# Reading side-chain changes in a minibinder against a Brassica PfkB protein

Target, a carbohydrate kinase PfkB domain-containing protein from Brassica (possibly just one domain of it): MRGWPEKISDDELEVVRNAGVVLLQRDLPDSFNIQVAKDVKKVGVPVILDVGGMDTPIPNELLDSIDILSPNETELSRLTGMPTETFEQISQAVAKCHNLGVKQVIVKLGSKGSALFIEG

Starting design, a 90-residue minibinder: GWRFIYAFHFEAGPDGRPSRLVSADVPIMAGDPAEPVDEAEVLRKIKMYARRALRVAPLPPFSPGELERFAQRALAKFRRSLAELRRRAQ

Co-folded model of the target and the binder:
Amino acid sequence: MRGWPEKISDDELEVVRNAGVVLLQRDLPDSFNIQVAKDVKKVGVPVILDVGGMDTPIPNELLDSIDILSPNETELSRLTGMPTETFEQISQAVAKCHNLGVKQVIVKLGSKGSALFIEG
Amino acid sequence: GWRFIYAFHFEAGPDGRPSRLVSADVPIMAGDPAEPVDEAEVLRKIKMYARRALRVAPLPPFSPGELERFAQRALAKFRRSLAELRRRAQ
């Protein structure tokens, strides 16, 4: 049985480094996600963070290490302190994520699908 | 419980940009080998995350049939990896 390591093994890291896109979930420890994201960033692999699973603040170090953040409306509101009841409000909240350094945000809208926001 | 990463692999076009989403791996990060894995949930997440990967590339979405076939291939690979992990943990 493998416990939850603070570091990814070299074999597992090689699989991730050879990917074209990596999806991380917040049910992984933040320290683990930071480690993986930083390592694959060195080889240019884009990282999407799915915000689900945890309601704690996302450390700035993790936000700096990922390329795409994928919150739902509620998570976006918690992350930014801004309302997300309308599309305009969502757009304004996403702008705050951009100011925190996240260039792309995919907002999950439930039955309405999702919306991709790209800074610039 | 069990914890996974989802890694998506693309074929590159002549300009070096992604041209096709070809496969996925689901590296196993942690878990108790005696504990069951919810494979239906893994399949659902492969499909959901494949859609995200295609949007980010960007590439056109899979049809439902294409997505199903892609996800089933990835799940088959995952099941073999899980079985091997369980054999080694004995």
């Amino acid at each position: 049985m493998r416990g939850w390591p603070e570091k990814i093994s070299d074999d597992e890291l090689e699989v991730v480094r050879n990917a074209g896109v990596v999806l991380l979930q917040r049910d992984l420890p933040d320290s683990f996600n930071i480690q993986v994201a930083k390592d694959v960033k060195k080889v240019g692999v884009p990282v999407i963070l799915d915000v689900g699973g945890m309601d704690t603040p996302i450390p700035n170090e993790l936000l700096d290490s990922i390329d795409i953040l994928s919150p739902n409306e509620t998570e976006l509101s918690r992350l930014t302190g801004m309302p997300t009841e309308t599309f305009e409000q969502i757009s304004q909240a996403v702008a705050k994520c951009h100011n925190l350094g996240v260039k792309q945000v995919i907002v999950k809208l439930g039955s309405k699908g999702s919306a991709l926001f790209i800074e610039g | 419980g069990w914890r996974f990463i989802y890694a998506f692999h693309f074929e590159a076009g002549p300009d070096g940009r992604p041209s096709r989403l070809v496969s996925a791996d689901v590296p196993i990060m942690a878990g108790d080998p005696a504990e069951p894995v919810d494979e239906a949930e893994v399949l659902r997440k492969i499909k959901m995350y494949a859609r995200r990967a295609l949007r980010v590339a960007p590439l056109p979405p899979f049809s439902p049939g294409e997505l199903e076939r892609f996800a089933q291939r990835a799940l088959a690979k995952f099941r073999r990896s899980l079985a091997e992990l369980r054999r080694r943990a004995q």

The site centered on a largely hydrophobic target strand running from G20 to Q25. The binder's first strand paired with it through the backbones of Y6 and F8. The binder's first helix laid K45, Y49, A53 and V56 across that strand and its neighbors, while loop residues reached toward target W4, D27, L28 and F32.

All structures and outcomes here came from a structure prediction model, not from measurement, so real binding may differ. Each round applied substitutions to the best design so far, called the reference. Substitutions always refer to the binder.

## Round 1: H9N + M29V + V56A

The predicted effect of H9N + M29V + V56A on binding was strongly detrimental. In the starting design, H9 rested on target A19, M29 lay among target I8, E12, L28 and F32, and V56 covered target I48 and I68. The variant could not be placed reliably. Shrinking hydrophobic side chains in separate patches may have removed too much packing, but no single substitution could be blamed.

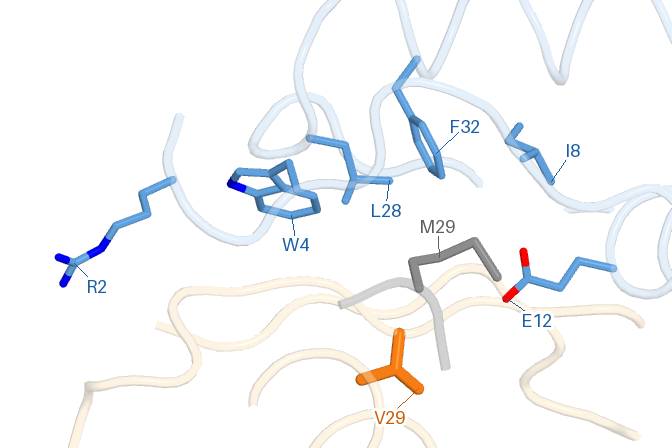
M29V near target I8, E12, L28 and F32, with the old side chain in gray, the new one in orange and target residues in blue. Here and below, any dashes link polar atoms that lie close in one sampled model; only those that persist from model to model count as bonds in the text.

## Round 2: A7V + K45I

With A7V + K45I applied, contact with the target was expected to weaken sharply. Binder A7 had only grazed target A19 and V21, while K45 had packed against and hydrogen-bonded to target Q25. Isoleucine cannot make that side-chain bond, and valine might have crowded the strand pairing. With no dependable pose for the variant, both explanations remained guesses.

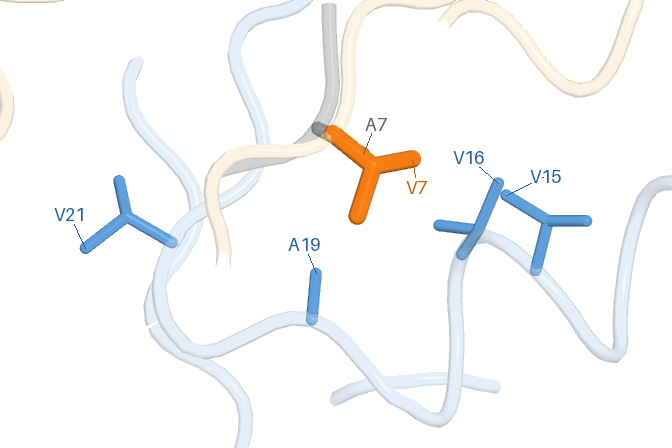
A7V laid onto the earlier design's pose, beside target V15, V16, A19 and V21.

## Round 3: H9F + M29E

Following H9F + M29E, the target was predicted to be bound about as well as by the reference, which was kept. The binder sat differently, however. Position 9 moved from target A19 to F87 and A115, and position 29 left its mostly hydrophobic patch for target A95. The tie therefore did not show that glutamate suited the original site.

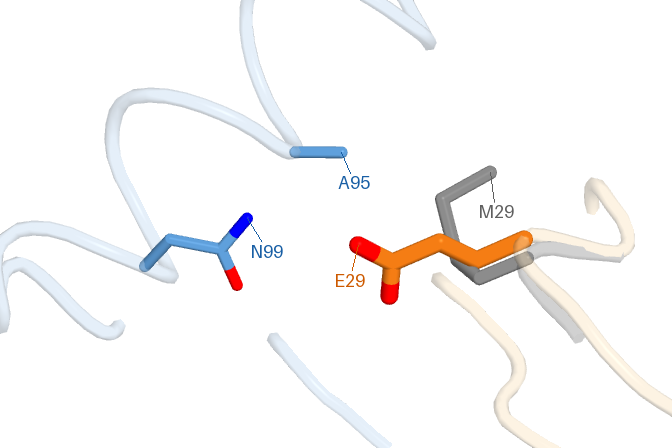
M29E near target A95 and N99, with the old binder laid onto the new pose.

## Round 4: A7L + V56K + L85H

The modelled effect of A7L + V56K + L85H was severely unfavorable, and no trustworthy complex emerged. Lysine brought a charge where V56 had met the nonpolar target I48 and I68, and leucine added bulk where A7 had skimmed target A19 and V21. Either could have hurt. L85, in the binder's second helix, had made no consistent contact, so any effect there was probably indirect.

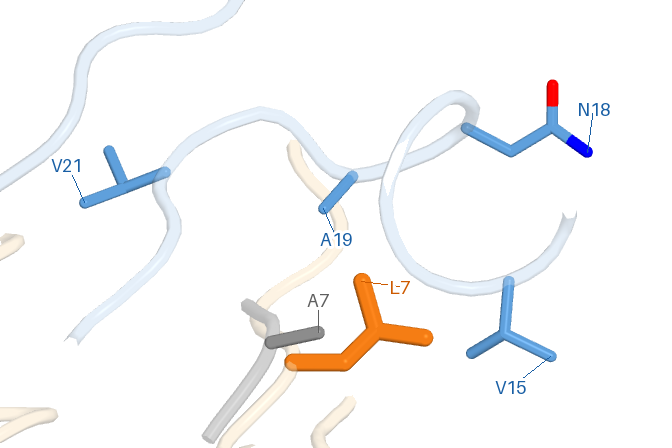
A7L laid onto the earlier design's pose, beside target V15, N18, A19 and V21.

## Round 5: A7G + A30L + Y49E

Once A7G + A30L + Y49E was applied, predicted binding fell steeply. Binder Y49 had lain against target L23, Q25 and D50 and hydrogen-bonded to Q25 and D50. Glutamate removed the ring and plausibly repelled D50. The variant had no reliable pose, though, and a more flexible strand at position 7 or extra bulk at position 30, beside target W4, could also have contributed.

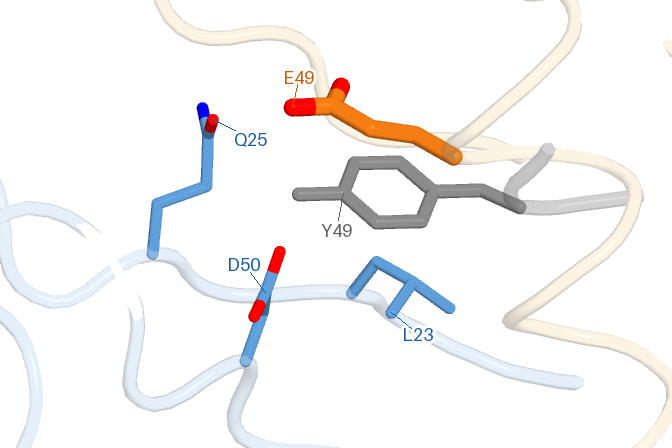
Y49E laid onto the earlier design's pose, with target L23, Q25 and D50.

## Round 6: Y49I + R55I

After Y49I + R55I, the target was expected to be bound far less well than by the reference. Isoleucine could reproduce neither the hydrogen bonds from Y49 to target Q25 and D50 nor the bond from R55 to target S114. No convincing placement was found, which suggested that hydrophobicity alone was not enough along this helix.

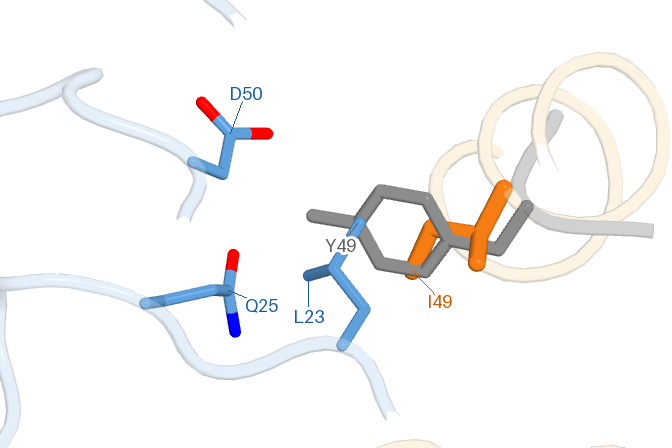
Y49I with target L23, Q25 and D50.

## Round 7: M29V + M48R

The computed effect of M29V + M48R on binding was favorable, and this design became the reference. V29 kept target L28 and F32 while giving up I8 and E12, and binder I5 picked up target V16. M48 had brushed target D50, whereas R48 had no persistent partner, although its charge may have suited that acidic neighbor.

The contacts did not clearly explain the gain. Since V29 was acceptable here, the loss in round 1 more likely involved H9N, V56A or the combination.

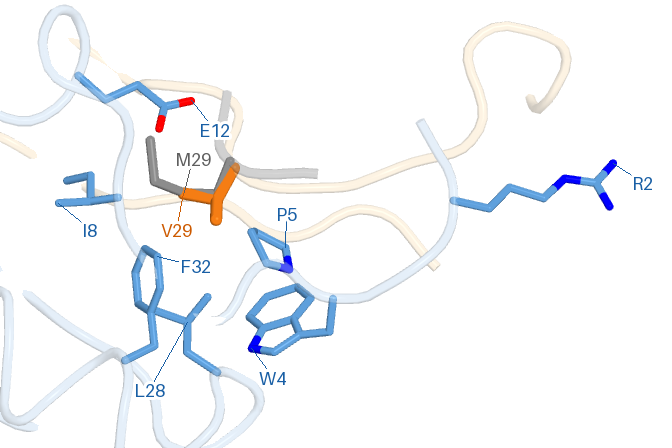
M29V among target W4, I8, E12, L28 and F32.

## Round 8: R3Y + I5F + Y49I

With R3Y + I5F + Y49I in place, the interaction was predicted to weaken greatly. R3 had formed a salt bridge with target D27, and I5 had nestled against target V16, L24 and F32. The binder shifted, taking Y3 and F5 toward target A95 and E119 and I49 to target I118. The bond from binder K45 to target Q25 also vanished. Changing several anchors together probably destabilized the original arrangement.

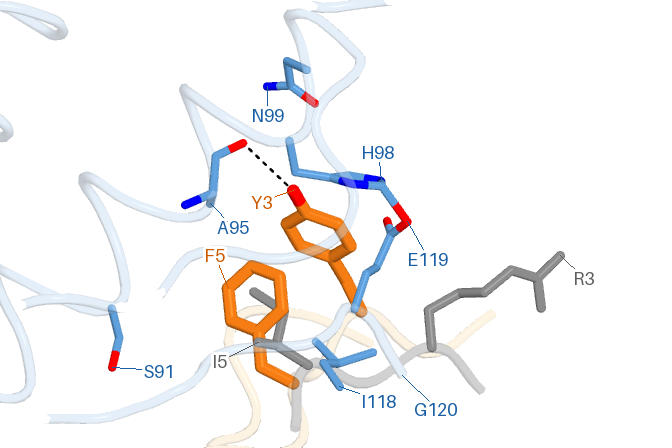
I5F and R3Y near target A95, I118 and E119, with the old binder laid onto the new pose.

## Round 9: Y6L + Y49L

Following Y6L + Y49L, modelled binding was far poorer than for the reference. L6 preserved the backbone hydrogen bond to target L23. L49 still touched L23 but lost target Q25 and D50, and binder F8 and A53 lost their packing on target L23 and V21, respectively. A new salt bridge from binder K45 to target D27 did not compensate. Losing the reach and hydroxyl of Y49 was the likeliest cause, though it was not isolated.

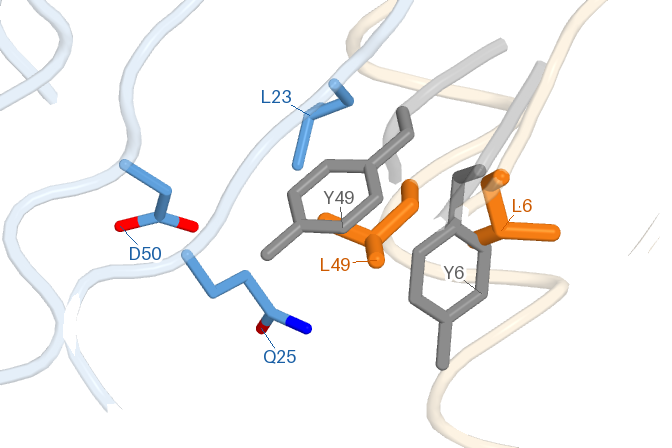
Y49L and Y6L with target L23, Q25 and D50.

## Round 10: R3V + A30M + L85V

The expected effect of R3V + A30M + L85V was detrimental. V3 retained packing against target W4 and L28 but lost the arginine's salt bridge and hydrogen bond to target D27. M30 spread from target W4 onto G3 and P5, binder I5 lost target F32, and position 85 stayed out of the interface. The added packing apparently did not repay these losses.

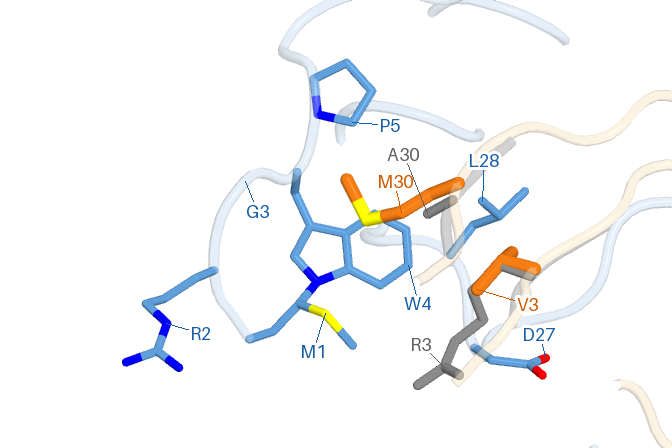
R3V and A30M near target G3, W4, P5, D27 and L28.

## Round 11: H9L + I28K

When H9L + I28K was applied, predicted binding stayed about the same, and the reference was retained. H9 had contacted target A19, and I28 had grazed target E12. In a different pose, L9 only brushed target F87, S114 and A115, and K28 brushed target A95. Such light contacts did not explain the tie.

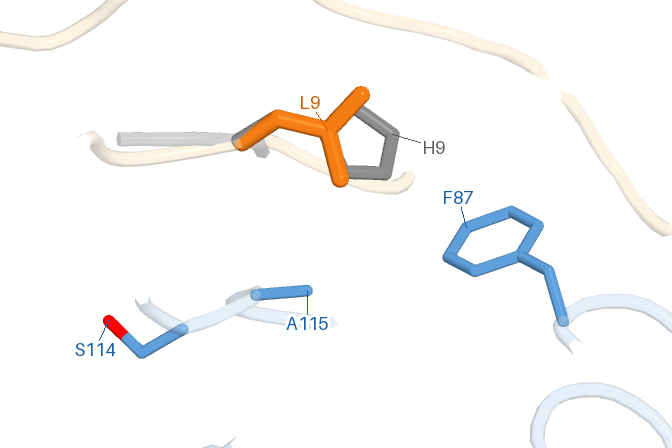
H9L near target F87, S114 and A115, with the old binder laid onto the new pose.

## Round 12: A7F + V29A + A53M

After A7F + V29A + A53M, the target was expected to be held much more weakly, and the binder found no dependable position. A7 had sat close to target V15, V16, A19 and V21, and A53 directly against V21, so larger residues may not have fitted. Alanine at position 29 probably also fell short of target L28 and F32.

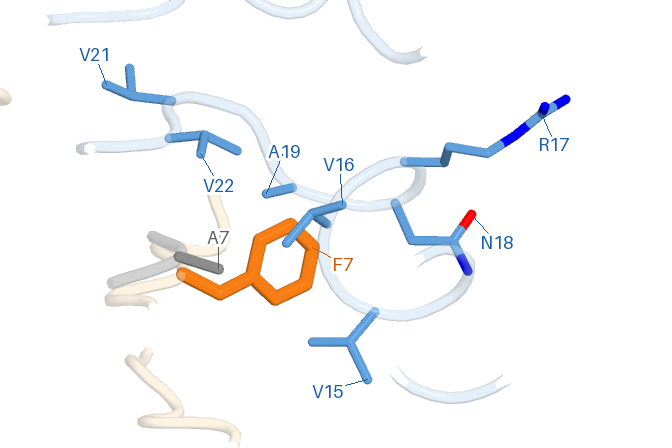
A7F laid onto the earlier design's pose, among target V15, V16, A19 and V21.

## Round 13: F8V + A53L

The predicted effect of F8V + A53L was a large loss of binding. V8 kept its backbone pairing with target G20 and V21, but its side chain moved from target L23 to V21. L53 lost V21 and only skimmed target I48. Along the binder helix, K45, R55 and V56 let go of target Q25, S114 and I68, respectively, although V56 gained I106. Leucine may have wedged the helix out of position.

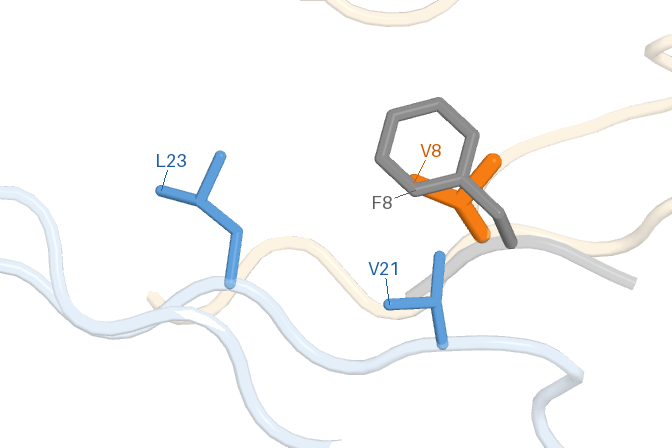
F8V with target V21 and L23.

## Round 14: W2Y + A57R

With W2Y + A57R applied, contact with the target was expected to strengthen, and both substitutions entered the reference. A57 had lacked a stable partner, whereas R57 hydrogen-bonded to the backbone of target G20 and lay against target P46. Binder F8 lost its packing on target L23. Position 2 made no regular contact before or after, so arginine's reach offered the simpler explanation, though it was not tested alone.

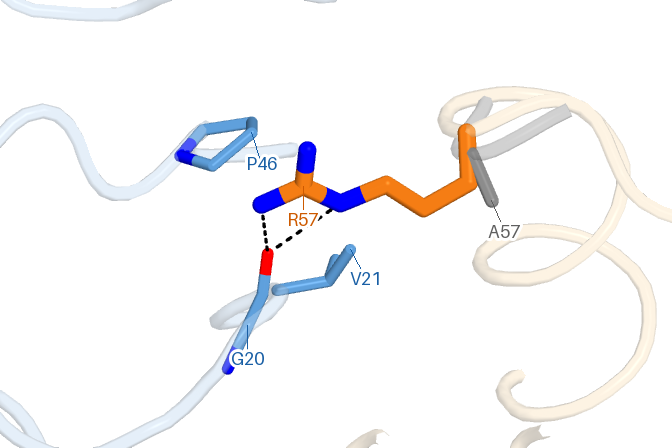
A57R with target G20, V21 and P46.

## Round 15: A30K + R52A + R55L

Following A30K + R52A + R55L, the target was predicted to be bound better, and the design became the new reference. R52 had made a salt bridge with target D50 and a hydrogen bond to target S70, but it also sat near the positive target K108. A52 merely grazed target I48 and I106.

L55 traded a hydrogen bond to target S114 for packing on target I106 and L116, and binder V56 also gained I106. K30 stayed on target W4, while binder R57 lost target P46. Better hydrophobic coverage and less charge repulsion plausibly outweighed the lost polar bonds.

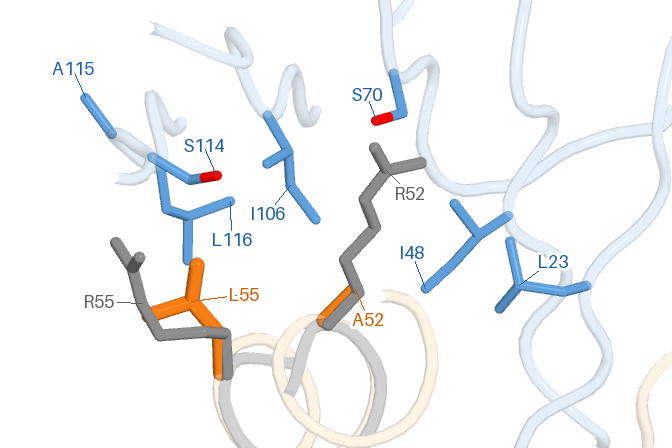
R52A and R55L with target I48, S70, I106, S114 and L116.

## Round 16: R3Y + F8A

The computed effect of R3Y + F8A was roughly neutral, so the reference stood. Y3 still packed against target D27 and L28, without the arginine's polar bonds. A8 kept the strand pairing and touched target V21, where F8 in this reference had again reached L23. Binder K45 lost its bond to target Q25, but binder F4 gained a backbone bond and packing there, and I5 exchanged target V36 for V16. These changes may have cancelled out.

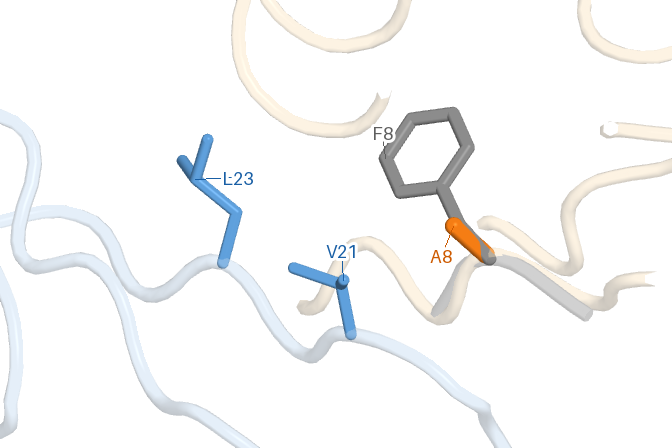
F8A with target V21 and L23.

## Round 17: F8W + Y49I

When F8W + Y49I was applied, modelled binding weakened drastically. W8 maintained the backbone pairing but no longer packed against target L23. I49 touched L23 while losing target Q25 and D50, much as leucine had in round 9. Binder I5 also lost target V36, and V56 lost target I48. The missing tyrosine was again a likely cause, although tryptophan's bulk may have added to it.

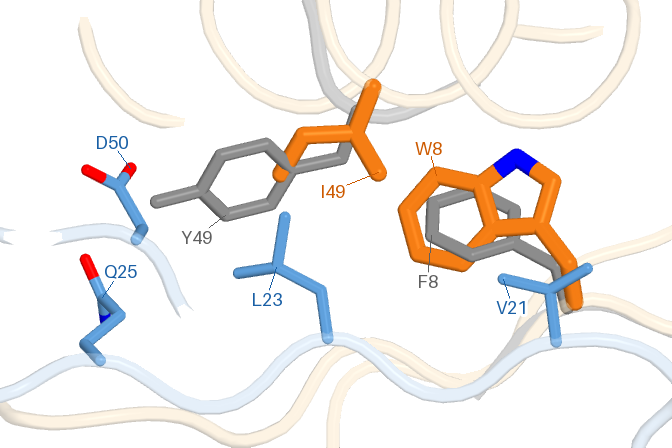
F8W and Y49I with target V21, L23, Q25 and D50.

## The best design and what the target favored

The best design came from round 15 and carried W2Y + M29V + A30K + M48R + R52A + R55L + A57R. It was predicted to bind far better than the start, with a confidently modelled interface.

Final sequence: GYRFIYAFHFEAGPDGRPSRLVSADVPIVKGDPAEPVDEAEVLRKIKRYARAALLVRPLPPFSPGELERFAQRALAKFRRSLAELRRRAQ

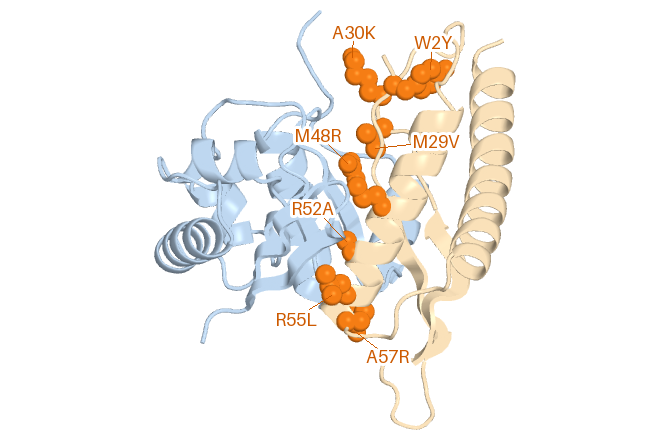
The whole final complex, with the target in pale blue, the binder in pale orange and side chains that differ from the start as orange spheres.

The predictions favored a binder strand paired through positions 6 and 8 with target G20, V21 and L23, beside a helix presenting Y49 to target L23, Q25 and D50. Tyrosine suited that mixed surface by offering both a ring and a hydroxyl. Every design that replaced it fared far worse, though each carried other substitutions too.

Around this core, the predictions favored aliphatic binder residues on hydrophobic patches: I5 and V29 near target L24, L28 and F32, and L55 and V56 over target I48, I68, I106 and L116. Long basic side chains suited the polar spots, with R3 at target D27, K45 at target Q25 and R57 at the target G20 backbone, although R3 was replaceable in one combination. In the final model, binder R48 bridged to target D50 but also lay near K108, so positive charge there was probably a compromise.

The patterns to avoid, all inferred from combined substitutions, were aliphatic or acidic residues at binder position 49, anything bulkier than alanine at 7 or 53, and a smaller or charged residue at 56.